# Fitting a minibinder to a DJ-1/PfpI family protein

The surface covered by this binder combines a helical face with neighbouring β-strands and loops. Much of it is hydrophobic, with polar and charged side chains along its border. It belongs to a DJ-1/PfpI family protein from Pseudomonas aeruginosa, and the sequence shown may be only one domain of that protein.

Target sequence: MPEPRLIACLIYPDVMSLDVTGPLQVFASANVERQRQGLPPFYRIQVLGERSEAVPSSAGIRICADLAWRDCPPESLDTLLVPGGLGVEAQTRNADLLAWLKAAEPCIRQLGSVCS

The binder has 77 residues and meets this surface mainly with its β-strands.

Starting binder: SRIETTIYEDADGRIYILRIRYPENNILVGSNGVFTENEDGELELQSGMKIIIDLSDPDDPEVTFEPATIDDFDLDQ

This is the structural model for those sequences.
Amino acid sequence: MPEPRLIACLIYPDVMSLDVTGPLQVFASANVERQRQGLPPFYRIQVLGERSEAVPSSAGIRICADLAWRDCPPESLDTLLVPGGLGVEAQTRNADLLAWLKAAEPCIRQLGSVCS
Amino acid sequence: SRIETTIYEDADGRIYILRIRYPENNILVGSNGVFTENEDGELELQSGMKIIIDLSDPDDPEVTFEPATIDDFDLDQ
């Protein structure tokens, strides 16, 4: 009875919304296929931000973070998605985030980078 | 196999396509991409990602990330 694998997507101001919603929908659709086969879902999806709050995307819509990335233990992740966007450059200067990402890399099965 | 396609256009005229092909052989493929329209009215892929999820092992799905290419969206249909 394996627990669902955690798919997390990191968001930040000016993230490209398709880079968030597109890949997350692929994992959600794998769960739909599991349901059609009468099986429990593979994945649990969580959106991570600097804080648990709405974050403006470059598309003009806001995307809500479920949890602050600081509060997500790196070892709990199966897959971490890092979407692209105009705001990614500012994130390269976020030393605490970069340290957290470095700690997460050896713990996770998949690190996905979505480049736009 | 069943295919779901989602298309939207932003205010700047960029076209976003998500295409999910549901499996008959336990392999689900999701392709997402950003396109612009050239002067001839043809869509050109600017960036994209393909996620391949192998569901054959019910306890251990395998995931692969690849750059998408325009053929992944089957736009000539």
């Amino acid at each position: 009875m394996p627990e669902p694998r955690l798919i997390a997507c990191l968001i930040y101001p000016d993230v490209m919304s398709l880079d968030v919603t597109g890949p997350l929908q692929v994992f959600a659709s794998a769960n739909v296929e599991r349901q059609r086969q009468g099986l429990p879902p593979f994945y649990r999806i969580q959106v991570l931000g600097e804080r648990s709050e709405a974050v403006p995307s470059s598309a003009g819509i806001r995307i809500c973070a479920d949890l602050a990335w600081r509060d997500c233990p790196p070892e709990s992740l199966d897959t971490l998605l890092v979407p692209g966007g105009l705001g990614v450059e500012a994130q390269t200067r976020n030393a605490d985030l970069l340290a957290w990402l470095k700690a997460a890399e050896p713990c996770i099965r998949q690190l996905g980078s979505v480049c736009s | 196999s069943r295919i779901e396609t989602t298309i939207y256009e932003d205010a700047d005229g960029r076209i976003y396509i998500l295409r999910i092909r549901y499996p008959e052989n336990n392999i689900l493929v999701g392709s997402n991409g950003v396109f612009t329209e050239n002067e001839d009215g043809e869509l050109e892929l600017q960036s994209g990602m393909k996620i391949i999820i192998d569901l054959s092992d019910p306890d251990d799905p395998e995931v692969t990330f690849e750059p998408a290419t325009i053929d992944d969206f089957d736009l000539d249909q």

All structures and binding outcomes described here are calculated, and none has been measured. Each variant is made from, and compared with, the best design so far, called the template.

## The helical face

The first variant carries N32Y, in strand 3 of the binder, and its predicted affinity rises. The asparagine only grazes target L18, D19 and P23, whereas the tyrosine rests against target L18, G22 and P23. A few contacts elsewhere are lost, but the ring probably compensates by covering the shallow surface around the glycine and proline. This variant becomes the template.

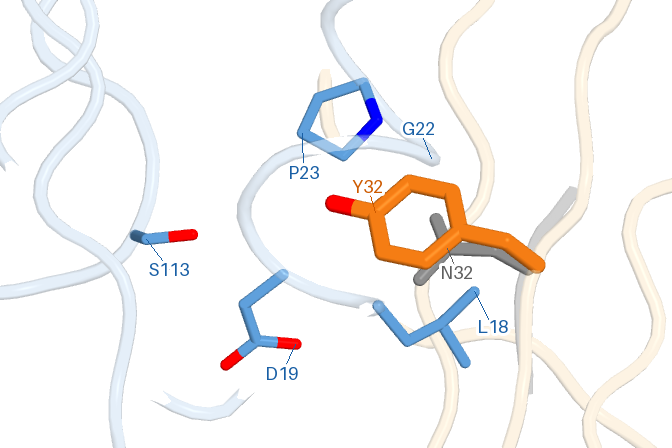
N32Y, with the old side chain in gray, the new one in orange, and target L18, D19, G22, P23 and S113 in blue. Here and below, any dashes link polar atoms that lie close in one sampled model; the text counts only contacts that most of the models share.

With I20S, in strand 2, predicted affinity falls sharply. The isoleucine lies against target Q25 and S29, while the serine hardly reaches S29. Both partners are polar, yet the position appears to need nonpolar bulk to span the gap between sheet and helix. The template keeps I20.

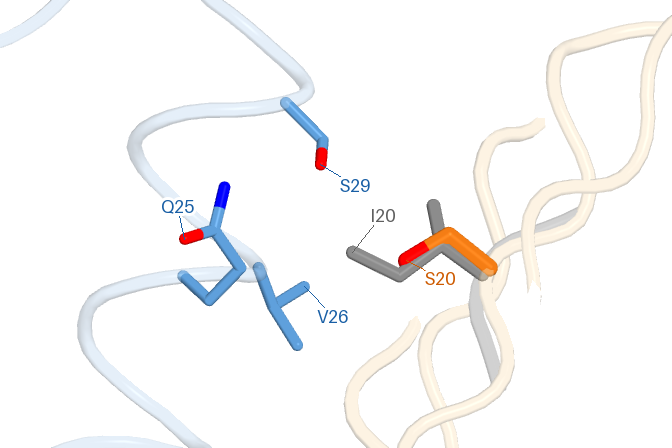
I20S beside target Q25, V26 and S29.

## The binder's sheet and the loop before strand 5

Combining M49L in strand 4 with V63N in strand 5 gives a variant that ranks higher. The methionine has no consistent partner, and the leucine only brushes target P23, L81 and V114. At binder position 63, valine contacts target F27. Asparagine keeps that contact, lies against target Y43, and hydrogen bonds to target R5, Y43, D78, T79 and R109, with backbone bonds to R109 and Q110.

An amide can both donate and accept hydrogen bonds, which suits such a polar corner. The network is a plausible source of the gain, although the effects of the two substitutions cannot be separated. Both enter the template.

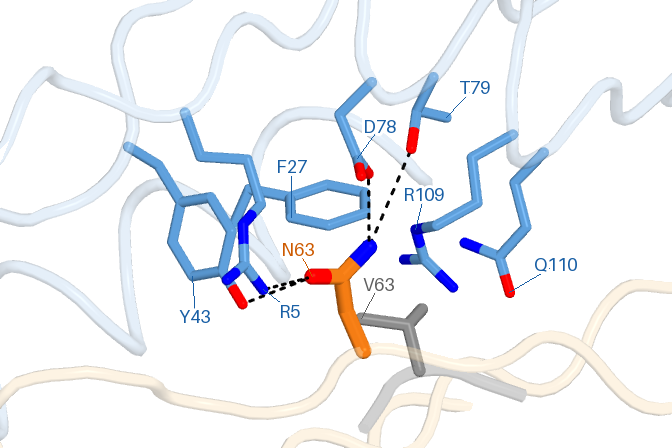
V63N among target R5, F27, Y43, D78, T79, R109 and Q110.

A variant with L18S in strand 2 and D59I in the loop before strand 5 underperforms badly in silico. Binder L18 covers target G22 and Q25, but serine retains only a glancing contact with G22. The new isoleucine settles against target P2, which the aspartate merely skims. Lost packing on the helix may explain the decline, though the loop substitution could contribute. Neither is kept.

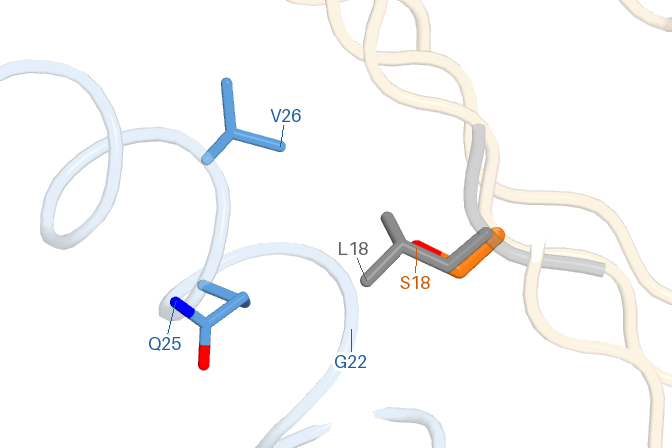
L18S opposite target G22, Q25 and V26.

When binder L18 alone is changed, as L18V, predicted affinity decreases. Valine still meets target G22 but no longer reaches Q25. Since both side chains are hydrophobic, the difference probably lies in the extra length of leucine, which stays in the template.

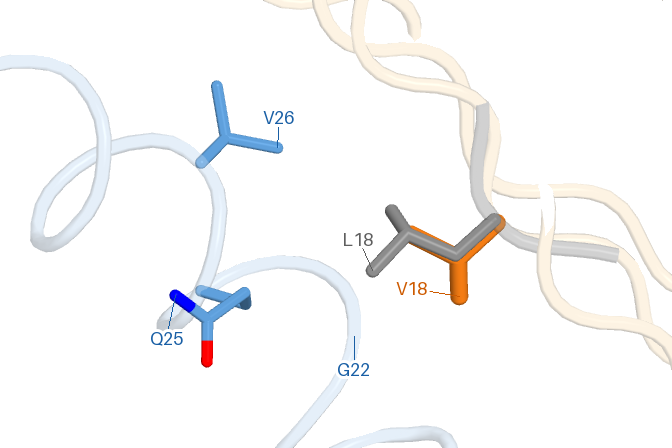
L18V opposite target G22, Q25 and V26.

The loop substitution P58D makes the design less likely to bind, by the model. The backbone hydrogen bond to target R34 survives and a salt bridge to that arginine forms, but the proline's contact with target L39 disappears. Binder L55 also loses its packing against target R34. An exposed salt bridge competes with water and may not repay the loss of nonpolar contact and loop rigidity. Proline is retained.

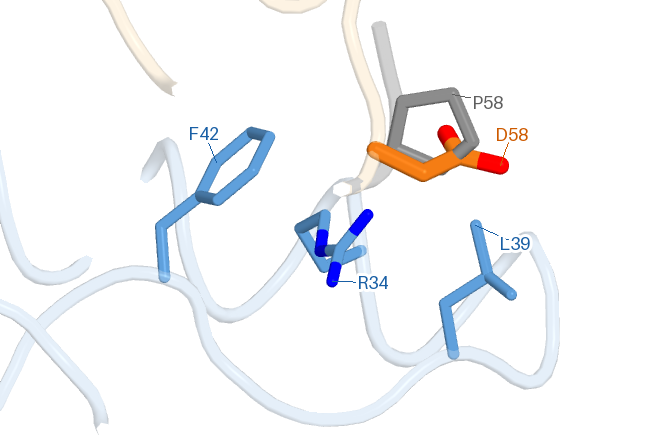
P58D near target R34, L39 and F42.

## Strands 1 to 3 against the helical face

Y8F in strand 1 and Y32H in strand 3 together rank lower than the template. Either ring at binder position 8 contacts target L18. At position 32, the template's tyrosine now lies against target L18, D19, P23 and V114 and hydrogen bonds to both the side chain and backbone of D19. Histidine keeps the side-chain bond and the packing with L18 and P23 but gives up the rest. Its smaller reach is a likely cause, though Y8F is not tested alone. Both tyrosines stay.

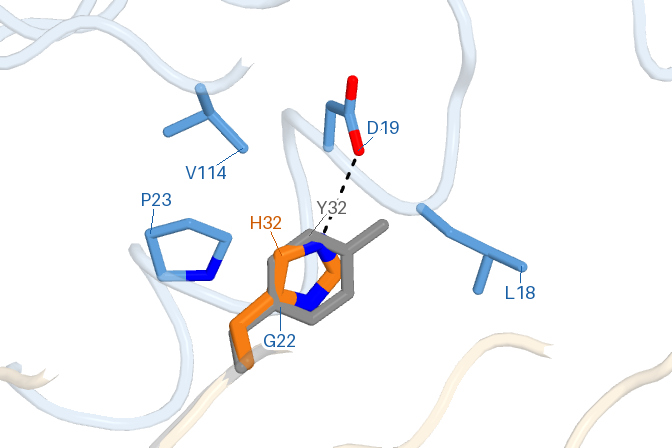
Y32H with target L18, D19, G22, P23 and V114.

G30H, in strand 3, brings a large fall in predicted affinity. Glycine scarcely meets target V26, while histidine presses against both G22 and V26. At the same time, binder L18 loses target G22 and Q25, and binder I20 loses Q25. The added ring seems to act as a wedge that displaces the neighbouring side chains from the helix, so a gain in local contact can cost more nearby. The template keeps its glycine.

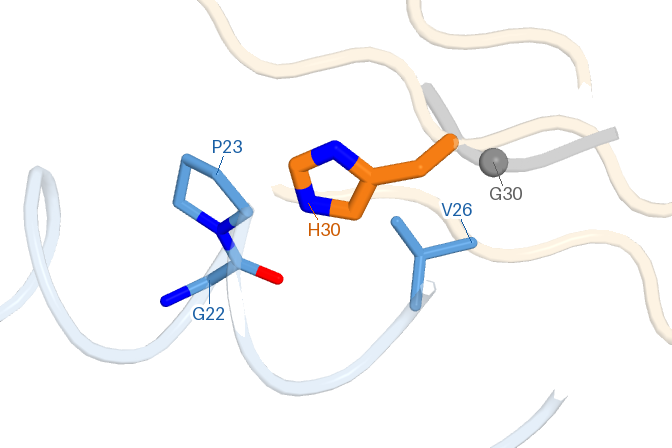
G30H facing target G22, P23 and V26.

The strand 2 pair Y16I and Y22H underperforms in silico. Isoleucine contacts target M16 and L18, as the tyrosine does, although it offers a smaller surface. Histidine loses the hydrogen bond and packing that binder Y22 makes with target S29, and sits loosely near S29 and E33. Either substitution could be responsible, and neither is carried forward.

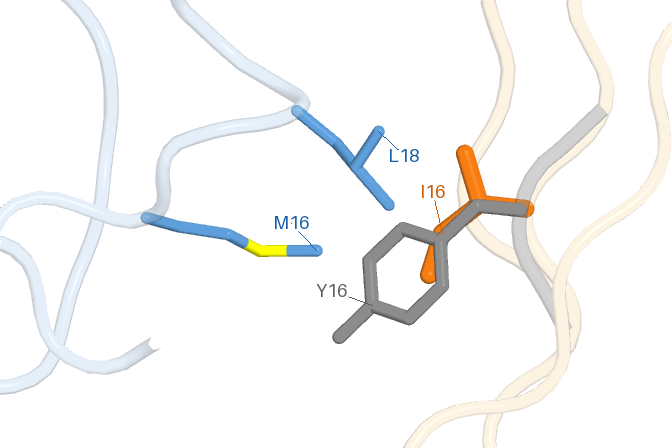
Y16I beside target M16 and L18.

Y22K on its own leaves predicted affinity about the same. Lysine also gives up the contacts with target S29 and only grazes E33. The bond to S29 therefore looks dispensable, which casts some suspicion on Y16I in the preceding pair, although histidine and lysine need not behave alike. The template is unchanged.

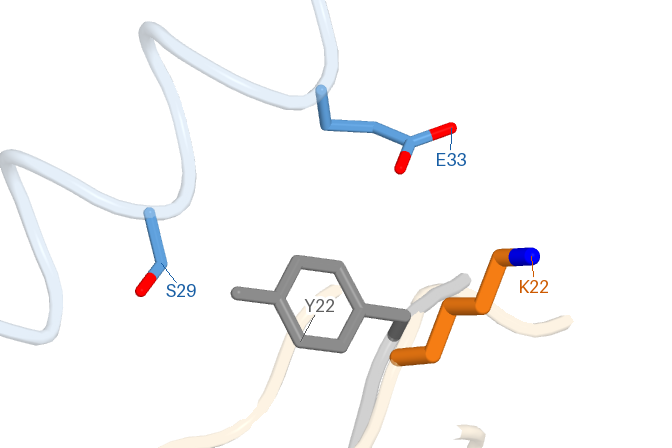
Y22K near target S29 and E33.

## Strands 4 and 5 and the rim of the interface

A variant joining L18F in strand 2 with F65I in strand 5 ranks about level with the template. Phenylalanine at binder position 18 adds target V26 to the existing contacts with G22 and Q25, but binder I20 loses its hold on target Q25, V26 and S29. At position 65, isoleucine keeps target T79 and Q110 while releasing F27, L81 and G112. The result could reflect two neutral substitutions or two opposing effects. The pair is not adopted.

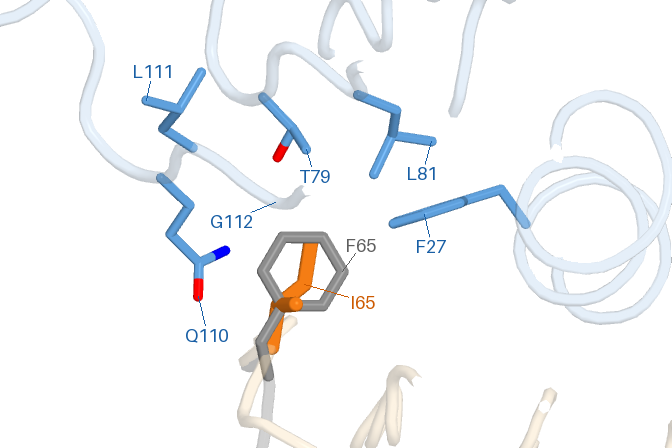
F65I with target F27, T79, L81, Q110 and G112.

With I51V in strand 4 and N63L in strand 5, predicted affinity decreases steeply. Valine holds on to target V26 and F27 but loses P23. Leucine lies against target F27 and Q110 and preserves the backbone bond to Q110, yet its side chain cannot replace any of the asparagine's hydrogen bonds. Losing that network probably matters, though thinner packing at position 51 may share the blame. Both substitutions are discarded.

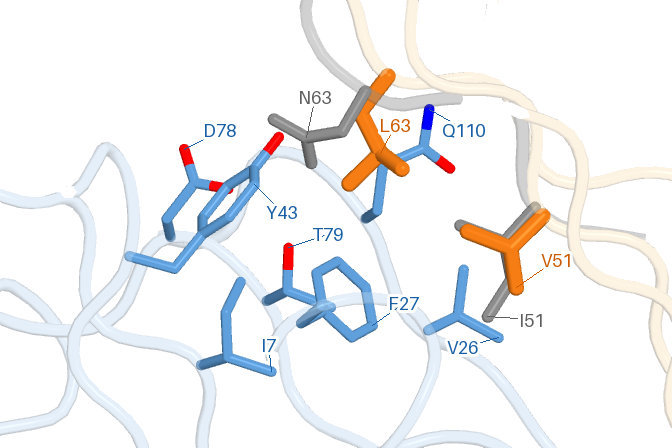
N63L and I51V with target V26, F27, Y43, D78, T79 and Q110.

E62I, in strand 5, has little effect on predicted affinity. Glutamate and isoleucine alike make only marginal contact with target R5 and Y43, so the charge here appears to contribute little. The template retains E62.

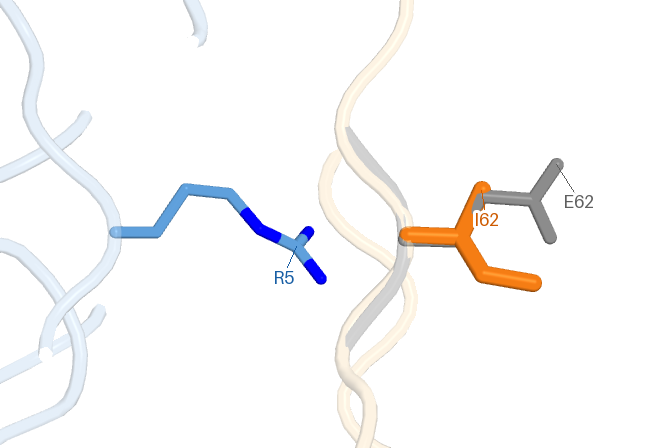
E62I near target R5.

Made alone, F65I outperforms the template in silico. Isoleucine contacts target F27, T79 and Q110 and keeps the backbone bond to Q110, giving up the ring's contacts with L81 and G112. Binder L49 now reaches target G112, and binder Y32 gains a hydrogen bond to the backbone of target L18. The smaller side chain may allow the sheet to seat more comfortably. This result also suggests that L18F cancels the benefit in the earlier pair, perhaps by crowding binder I20. F65I joins the template.

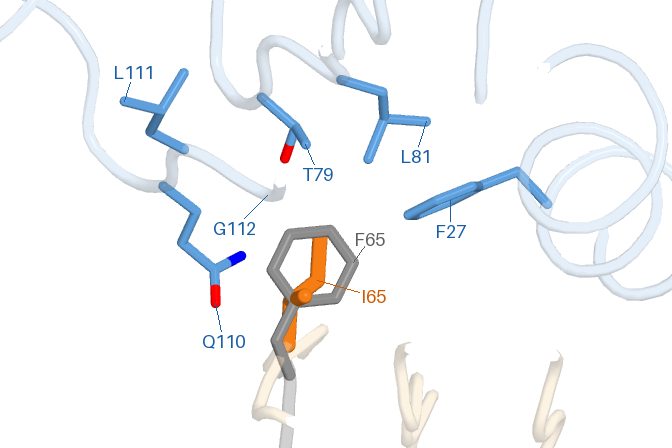
F65I among target F27, T79, L81, Q110 and G112.

The variant E62D is about as likely to bind as the template, by the model. The shorter acid remains at the fringe of target R5 and Y43 and comes within marginal reach of R109. As with isoleucine, no firm contact forms, and the substitution is not kept.

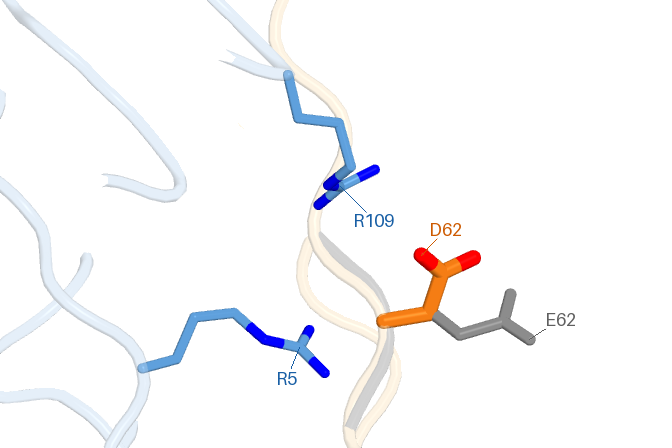
E62D near target R5 and R109.

S47T, in strand 4, leaves the ranking essentially unchanged. Serine sits against target V114 and S116, and threonine adds C115, while a salt bridge appears between binder E62 and target R109. There seems to be room for the methyl group, but the extra contacts bring no clear predicted benefit. Serine stays.

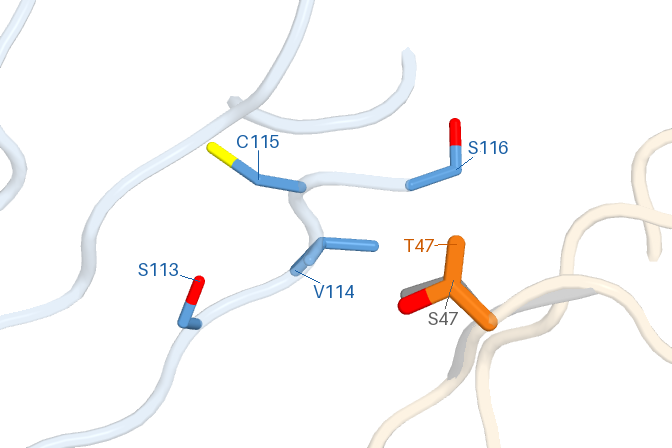
S47T alongside target S113, V114, C115 and S116.

On the same strand, L49K makes predicted affinity fall a long way. In the current template, leucine is nestled against target P23, G112 and V114. Lysine keeps V114 and hydrogen bonds to the backbone of target S113, but binder Y32 loses its bonds to the backbone of target L18 and D19. The new bond is probably poor compensation for placing a charge in a nonpolar site and disturbing the tyrosine. Leucine is retained.

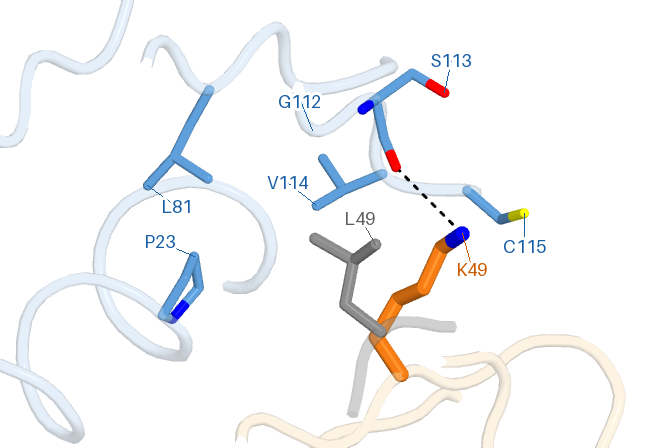
L49K among target P23, L81, G112, S113 and V114.

T64I, in strand 5, performs much like the template in silico. Both side chains only skim target Q110. Because side chains alternate direction along a strand, this one probably points away from the surface that binder N63 and I65 engage. The template keeps T64.

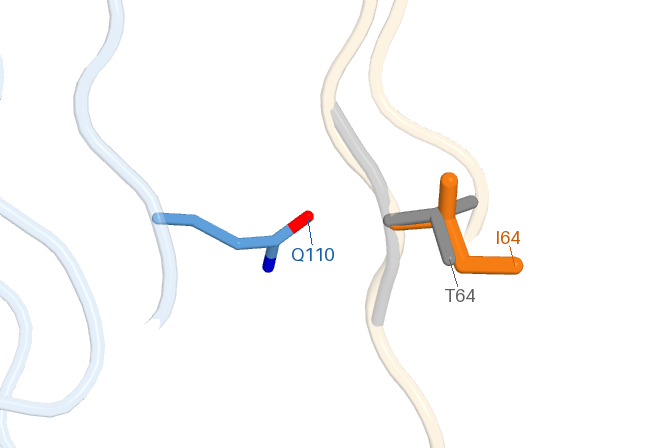
T64I near target Q110.

With D12Q, in the loop between strands 1 and 2, predicted affinity holds steady. Neither residue has a lasting contact with the target, which fits the lack of response to removing the charge. The substitution is not adopted.

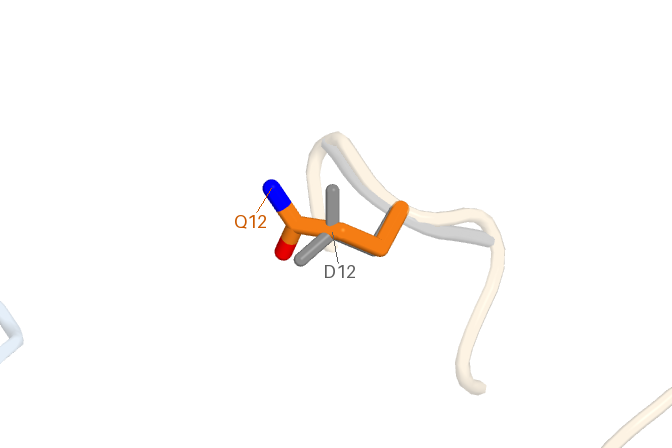
D12Q, with no target residue close enough to be drawn.

## The interface as a whole

The best design carries N32Y, M49L, V63N and F65I. It ranks far higher than the starting binder, and its interface is predicted with confidence.

Final binder: SRIETTIYEDADGRIYILRIRYPENNILVGSYGVFTENEDGELELQSGLKIIIDLSDPDDPENTIEPATIDDFDLDQ

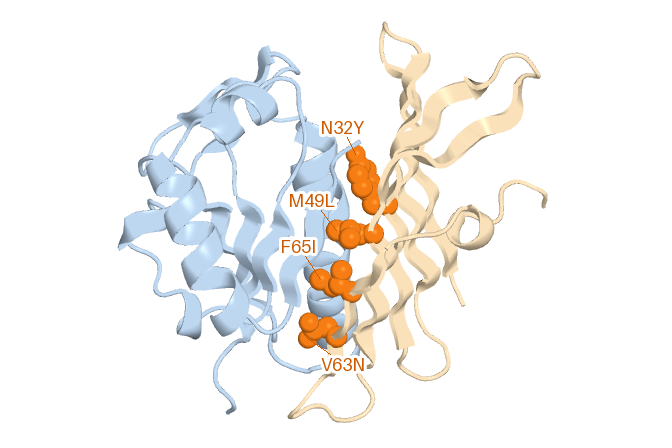
The final complex, with the target in pale blue, the binder in pale orange, and the side chains that differ from the start as orange spheres.

The predictions favor a closely fitted hydrophobic sheet over the target's helical face. Binder L18 and I20 cover target G22, Q25 and V26, while binder L49, I51 and I53 cover the patch around target P23, V26, F27 and V114. Size appears to matter along with hydrophobicity: leucine is the best of the residues tried at binder position 18, glycine leaves useful room at 30, and isoleucine is preferred to phenylalanine at 65.

At either side of this patch, the model favors side chains that both pack and hydrogen bond. Tyrosine at binder position 32 covers target P23 and bonds to D19. Asparagine at 63 suits the polar corner around target R5, Y43, D78 and R109, although its evidence comes only from paired substitutions. In the binder's loop, proline at 58 does better than aspartate.

The changes to avoid, by these predictions, are shrinking binder positions 18 or 20, adding bulk at 30, and placing a charge at 49. Binder positions 12, 47, 62 and 64 tolerate the substitutions tried, and 22 accepts lysine, but none of these changes clearly raises predicted affinity.